Biochemist: The target is a DUF393 domain-containing protein from Luteolibacter, possibly just one domain of it.

Target sequence: MKTLRFYIHPECERCRRLSHFHRRFDWQHRIEHTTRTPATGELKPGQVVAQDIESGEYFQGHRAIQALCRTIPLYRIFLPLFWLKPVRDKLDLQLSGCVNGLCEV

Starting minibinder, 81 residues: GSKAFYKMVKGMVEMLEEELKEAEKRMKKKGLHKDKKKKKLIKILKSIIKLIKKLLKSSKSSIAAITIALILAMITLILLL

Modelled complex:
Amino acid sequence: MKTLRFYIHPECERCRRLSHFHRRFDWQHRIEHTTRTPATGELKPGQVVAQDIESGEYFQGHRAIQALCRTIPLYRIFLPLFWLKPVRDKLDLQLSGCVNGLCEV
Amino acid sequence: GSKAFYKMVKGMVEMLEEELKEAEKRMKKKGLHKDKKKKKLIKILKSIIKLIKKLLKSSKSSIAAITIALILAMITLILLL
């Protein structure tokens, strides 16, 4: 049963590659991957958005990755990373889209 | 089980190596390959990846040691970006 909807920009090759990689470990098929536009607005290349399917709550930036890590059982070992402000800040910067005019994701 | 964990770690090492190579390419294109901070992070990440590979080959390695090493590699990669 799908519990998380993960939105990526259709033209972000890195996003597609990483999404494909994470699918290898979602053995319970809990994640619906989509290139549709989330209700929160259009994505910039490199941005990701996650949505809890049951509650409808949206997550952006590091919180989207955190939700991904909560959903894939083996990825739960990475949850302590989000206790670290430098990690949260770097992820938010990297997932904001075109960082400093650099859209290489 | 433990077989699933080792499969995940092996896949993560491959992903780390790919992301490291892409990071090095981006640095060369932007002329940042001489940045001392980023060079140090690359060196650290390469060392951690080598350590994880060594731990994966050893029958005496603990899951905890591999997990700690993998977490450190992920932190280093995130800081490198």

What is the site like?

Structural biologist: It is largely helical. The target's F21, F25, L74, Y75, I77, F78, L81, V87 and L91 form a hydrophobic surface, bordered by R14, R17, K90 and E104. The binder meets it with helices 1 and 3. Every structure and binding outcome we discuss comes from computation, with no measurement behind it.

Biochemist: What does I71Q do in the binder's helix 3?

Structural biologist: It is predicted to bind more tightly and becomes the current lead. The isoleucine only grazes the target's I77 and L81. Glutamine rests against that leucine and hydrogen-bonds to the I77 backbone, which probably anchors the helix. The binder's M74 and I75 also gain contacts with the target's L81 and V87, respectively.

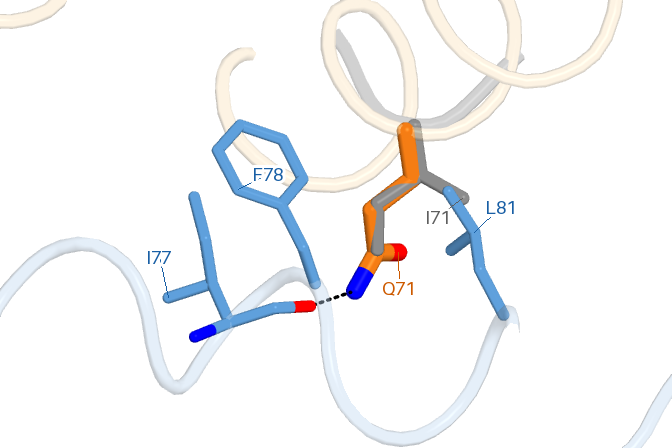
I71Q beside the target's I77, F78 and L81, with the old side chain gray, the new one orange and target residues blue. Throughout, dashed lines are the polar contacts of just the one model drawn; the discussion ignores those that don't recur across predictions.

Biochemist: And I78D, further along that helix?

Structural biologist: That variant is far less likely to bind, by the model. The isoleucine sits against the target's V87 and L91, whereas the aspartate variant cannot be placed reliably. Burying a charge among those hydrocarbon side chains is presumably costly.

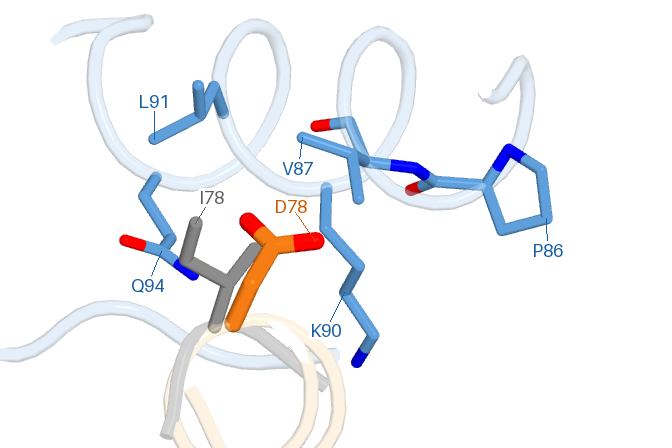
I78D laid onto the earlier pose, with the target's P86, V87, K90, L91 and Q94.

Biochemist: How does L70N fare, also in helix 3?

Structural biologist: It comes out far behind in the prediction. The leucine lies against the target's F78, and with asparagine no dependable pose emerges. A small polar amide is probably a poor cover for that ring.

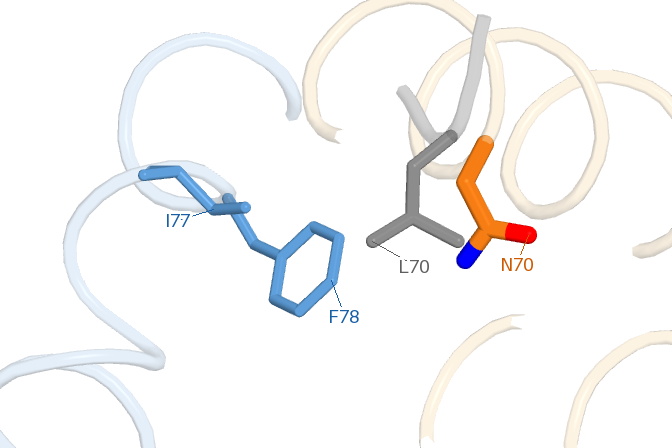
L70N laid onto the earlier pose, near the target's I77 and F78.

Biochemist: What about F5W, in helix 1?

Structural biologist: Predicted affinity is much lower. Either ring merely brushes the target's L74, and the binder's I75 loses touch with the target's V87. These contacts do little to explain so large a drop.

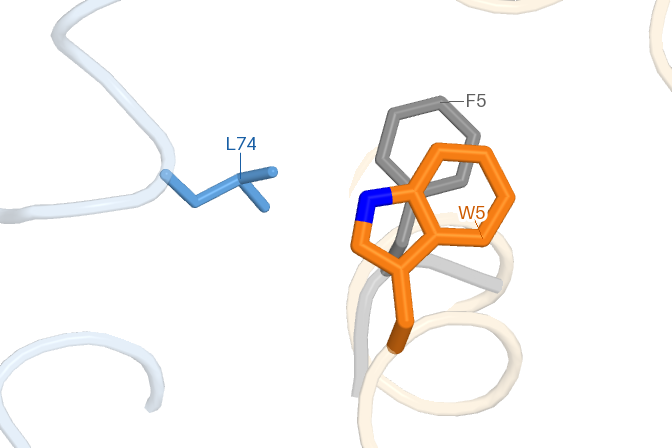
F5W beside the target's L74.

Biochemist: And M15H, in the same helix?

Structural biologist: It is predicted to bind more weakly. Histidine keeps methionine's contact with the target's F21, but the binder's A4, L70 and I75 part from the target's W27, F78 and V87, respectively. The stiffer, more polar ring may disturb how both helices sit.

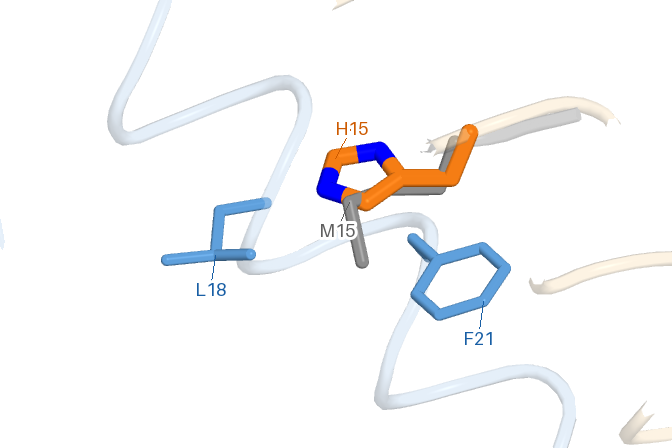
M15H with the target's L18 and F21.

Biochemist: What happens with Q71L?

Structural biologist: Predicted affinity falls a long way. Leucine touches the target's F78 and L81 but cannot make the hydrogen bond to I77. The binder's M74, I75 and I78 lose hydrophobic contacts too. Since both isoleucine and leucine trail glutamine, the polar anchor seems to matter more here than a greasy side chain.

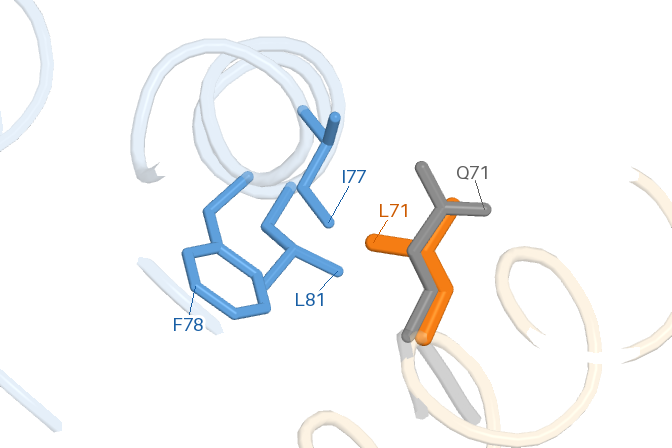
Q71L with the target's I77, F78 and L81.

Biochemist: How about K30Q, in helix 1?

Structural biologist: The prediction is essentially unchanged, so the current lead keeps lysine. The salt bridge to the target's E104 goes, and glutamine just skims its N100 and L102. Meanwhile the binder's E18 pairs with the target's R17. That may compensate, or the original bridge may be worth little.

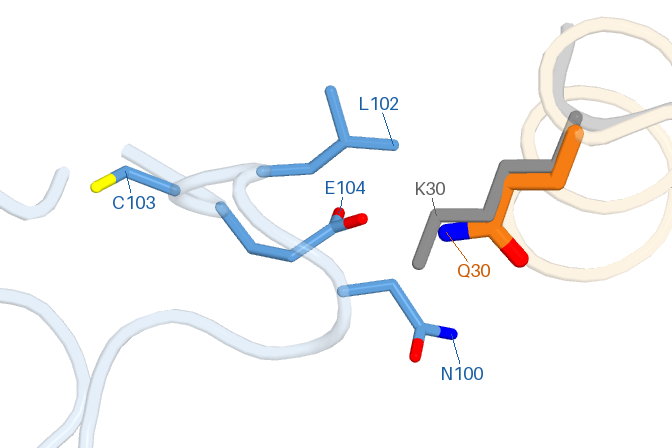
K30Q near the target's N100, L102, C103 and E104.

Biochemist: What does M74L do in helix 3?

Structural biologist: By the model, it makes binding much less likely. Methionine spans the target's F78 and L81, while the leucine variant has no trustworthy pose. Hydrophobicity alone appears insufficient, and the spot may need methionine's flexible, unbranched reach.

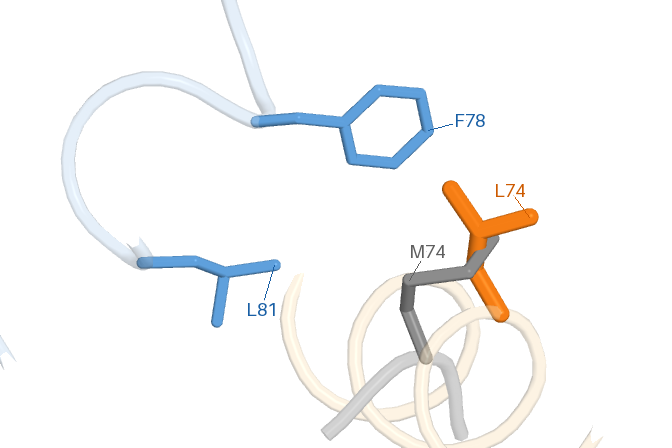
M74L with the target's F78 and L81.

Biochemist: And I75M, next door?

Structural biologist: This variant falls far behind in the prediction. The isoleucine nestles among the target's L81, L84 and V87, and with methionine the placement becomes uncertain. In this background, the compact branched shape may help seat the helix.

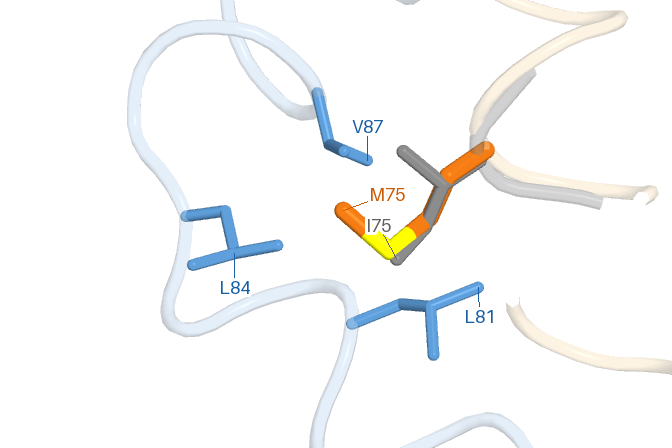
I75M laid onto the earlier pose, with the target's L81, L84 and V87.

Biochemist: What about L79D, near the end of helix 3?

Structural biologist: It is predicted to bind far more weakly. Leucine leans on the target's P86. Aspartate instead forms a salt bridge with the target's K90 and a hydrogen bond with its Q94, but the pose shifts. The binder's M74, I75 and I78 lose the target's L81, L84 and V87, respectively. The new polar bonds apparently cannot repay that lost packing.

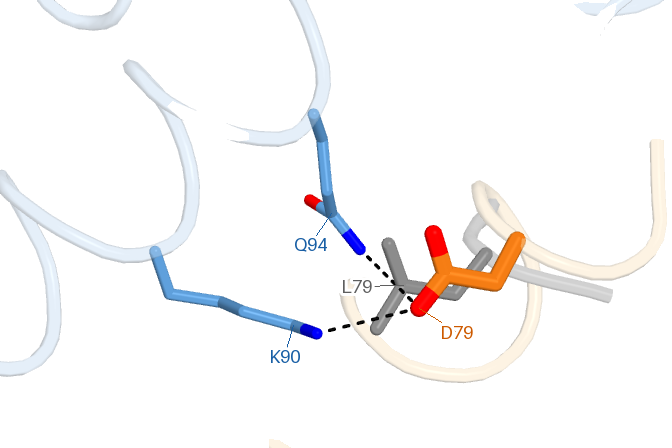
L79D with the target's K90 and Q94, the old binder laid onto the new pose.

Biochemist: How does F5V compare with the current lead?

Structural biologist: Its predicted affinity is far lower. Valine, like phenylalanine, hardly reaches the target's L74, and the binder's I75 again leaves the target's V87. With larger and smaller replacements both costly, phenylalanine may support the binder's own fold, though the contacts cannot show that.

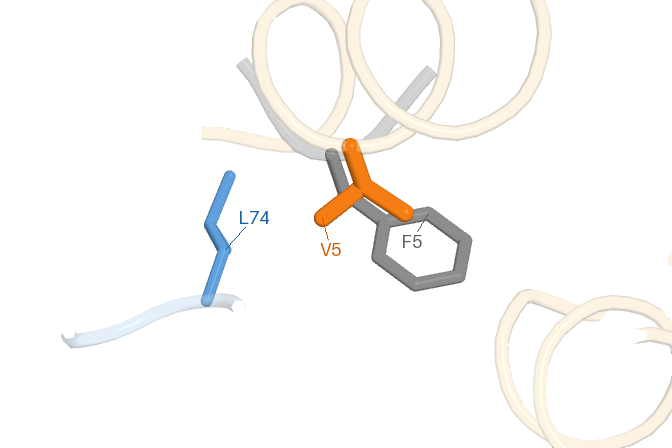
F5V beside the target's L74.

Biochemist: And E18I, in helix 1?

Structural biologist: It comes out ahead in the prediction and is the new current lead, retaining Q71. The glutamate has no consistent partner, and isoleucine only grazes the target's R17. The binder's terminal L81 gains contact with the target's K90, while its I75 loses the target's V87, so that contact is evidently not essential. The contacts leave the gain largely unexplained.

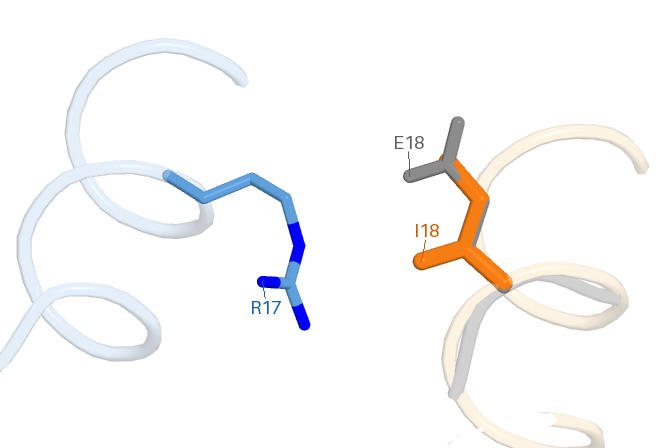
E18I beside the target's R17.

Biochemist: What does M8F do, earlier in that helix?

Structural biologist: The variant is more likely to bind, by the model, and takes over as the current lead, keeping Q71 and I18. Methionine touches the target's F25 and L74. Phenylalanine holds both and also reaches its Y75 and F78, although the binder's M12 gives up that tyrosine. A broad ring probably fills this aromatic patch better.

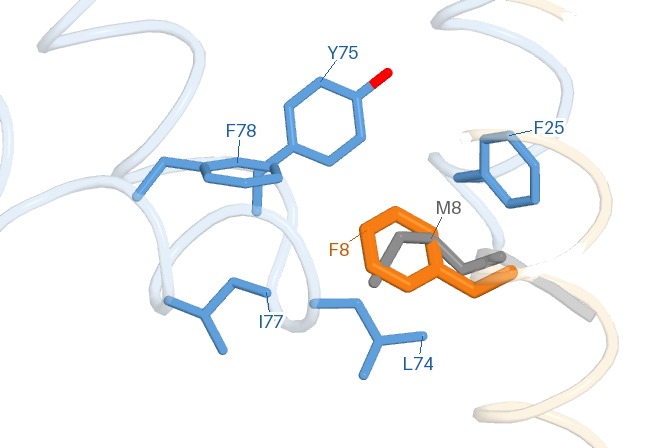
M8F among the target's F25, L74, Y75, I77 and F78.

Biochemist: What about I18M?

Structural biologist: Predicted affinity stays about level, and isoleucine remains. Methionine lies more fully against the target's R17, with no evident benefit.

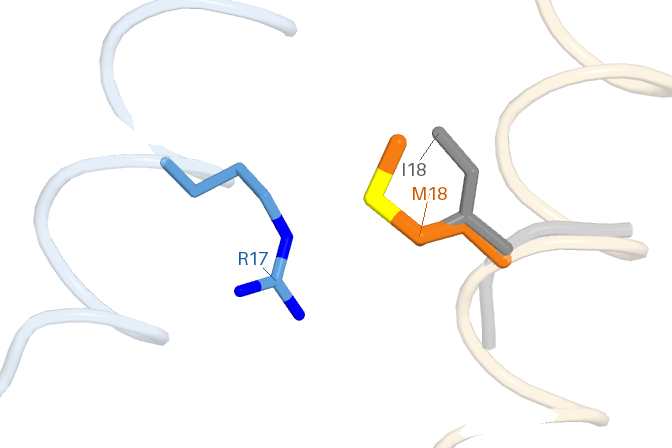
I18M beside the target's R17.

Biochemist: And I18K?

Structural biologist: It roughly ties with the current lead in the prediction and is not kept. Lysine runs alongside the target's R17, bringing like charges together without apparent cost. As isoleucine, methionine and lysine do similarly, the earlier gain may owe more to removing glutamate than to its replacement.

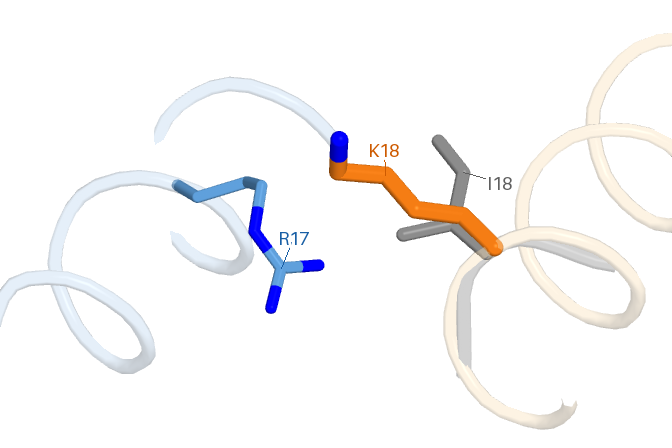
I18K beside the target's R17.

Biochemist: How does I75M fare now that the current lead carries F8 and I18?

Structural biologist: It is predicted to bind about equally well, so isoleucine stays. Both side chains contact the target's L81 and L84, though the binder's Q71 slips off the target's L81. The same substitution carried a heavy penalty earlier. Perhaps the intervening changes steady the interface enough to tolerate it, but neither can be singled out.

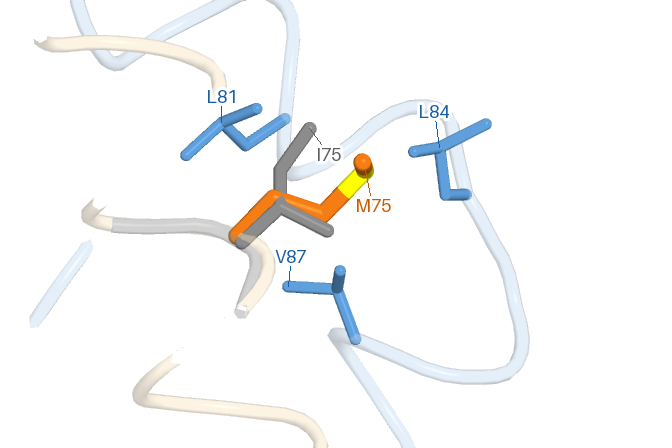
I75M with the target's L81, L84 and V87.

Biochemist: Which design is best overall?

Structural biologist: The one combining I71Q, E18I and M8F. It comes out far ahead of the start in the prediction, and its interface is modelled with confidence.

Final sequence: GSKAFYKFVKGMVEMLEIELKEAEKRMKKKGLHKDKKKKKLIKILKSIIKLIKKLLKSSKSSIAAITIALQLAMITLILLL

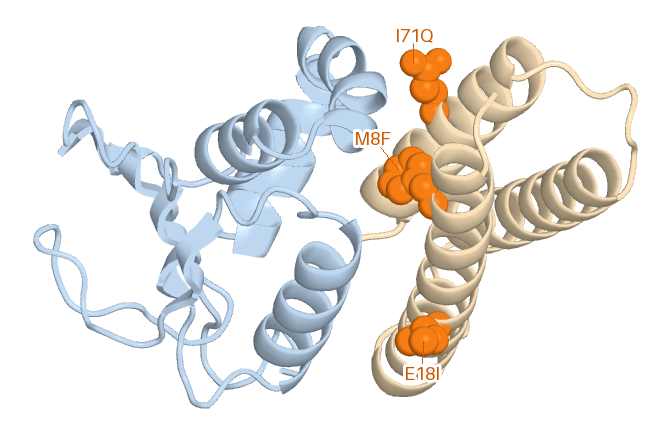
The final complex, with the target pale blue, the binder pale orange and side chains that differ from the start as orange spheres.

Biochemist: So what does this target want from a binder?

Structural biologist: The predictions favor well-fitted hydrophobic contacts with a polar anchor. On helix 1, that means an aromatic ring at 8 for the target's F25, L74, Y75 and F78, and methionine over histidine at 15 for its F21. On helix 3, they favor leucine at 70, flexible methionine at 74 against the target's F78 and L81, and glutamine at 71 to bond with its I77 backbone. Isoleucine at 78 and leucine at 79 cover the target's P86, V87 and L91.

The binder's position 30 accepts lysine or glutamine, and 18 takes several side chains, though glutamate is less favored. Isoleucine is the safer choice at 75, where tolerance depends on the background. The predictions argue against replacing the binder's F5, removing its Q71 hydrogen bond, or putting short polar or acidic residues at 70, 78 or 79, even where a new salt bridge is on offer.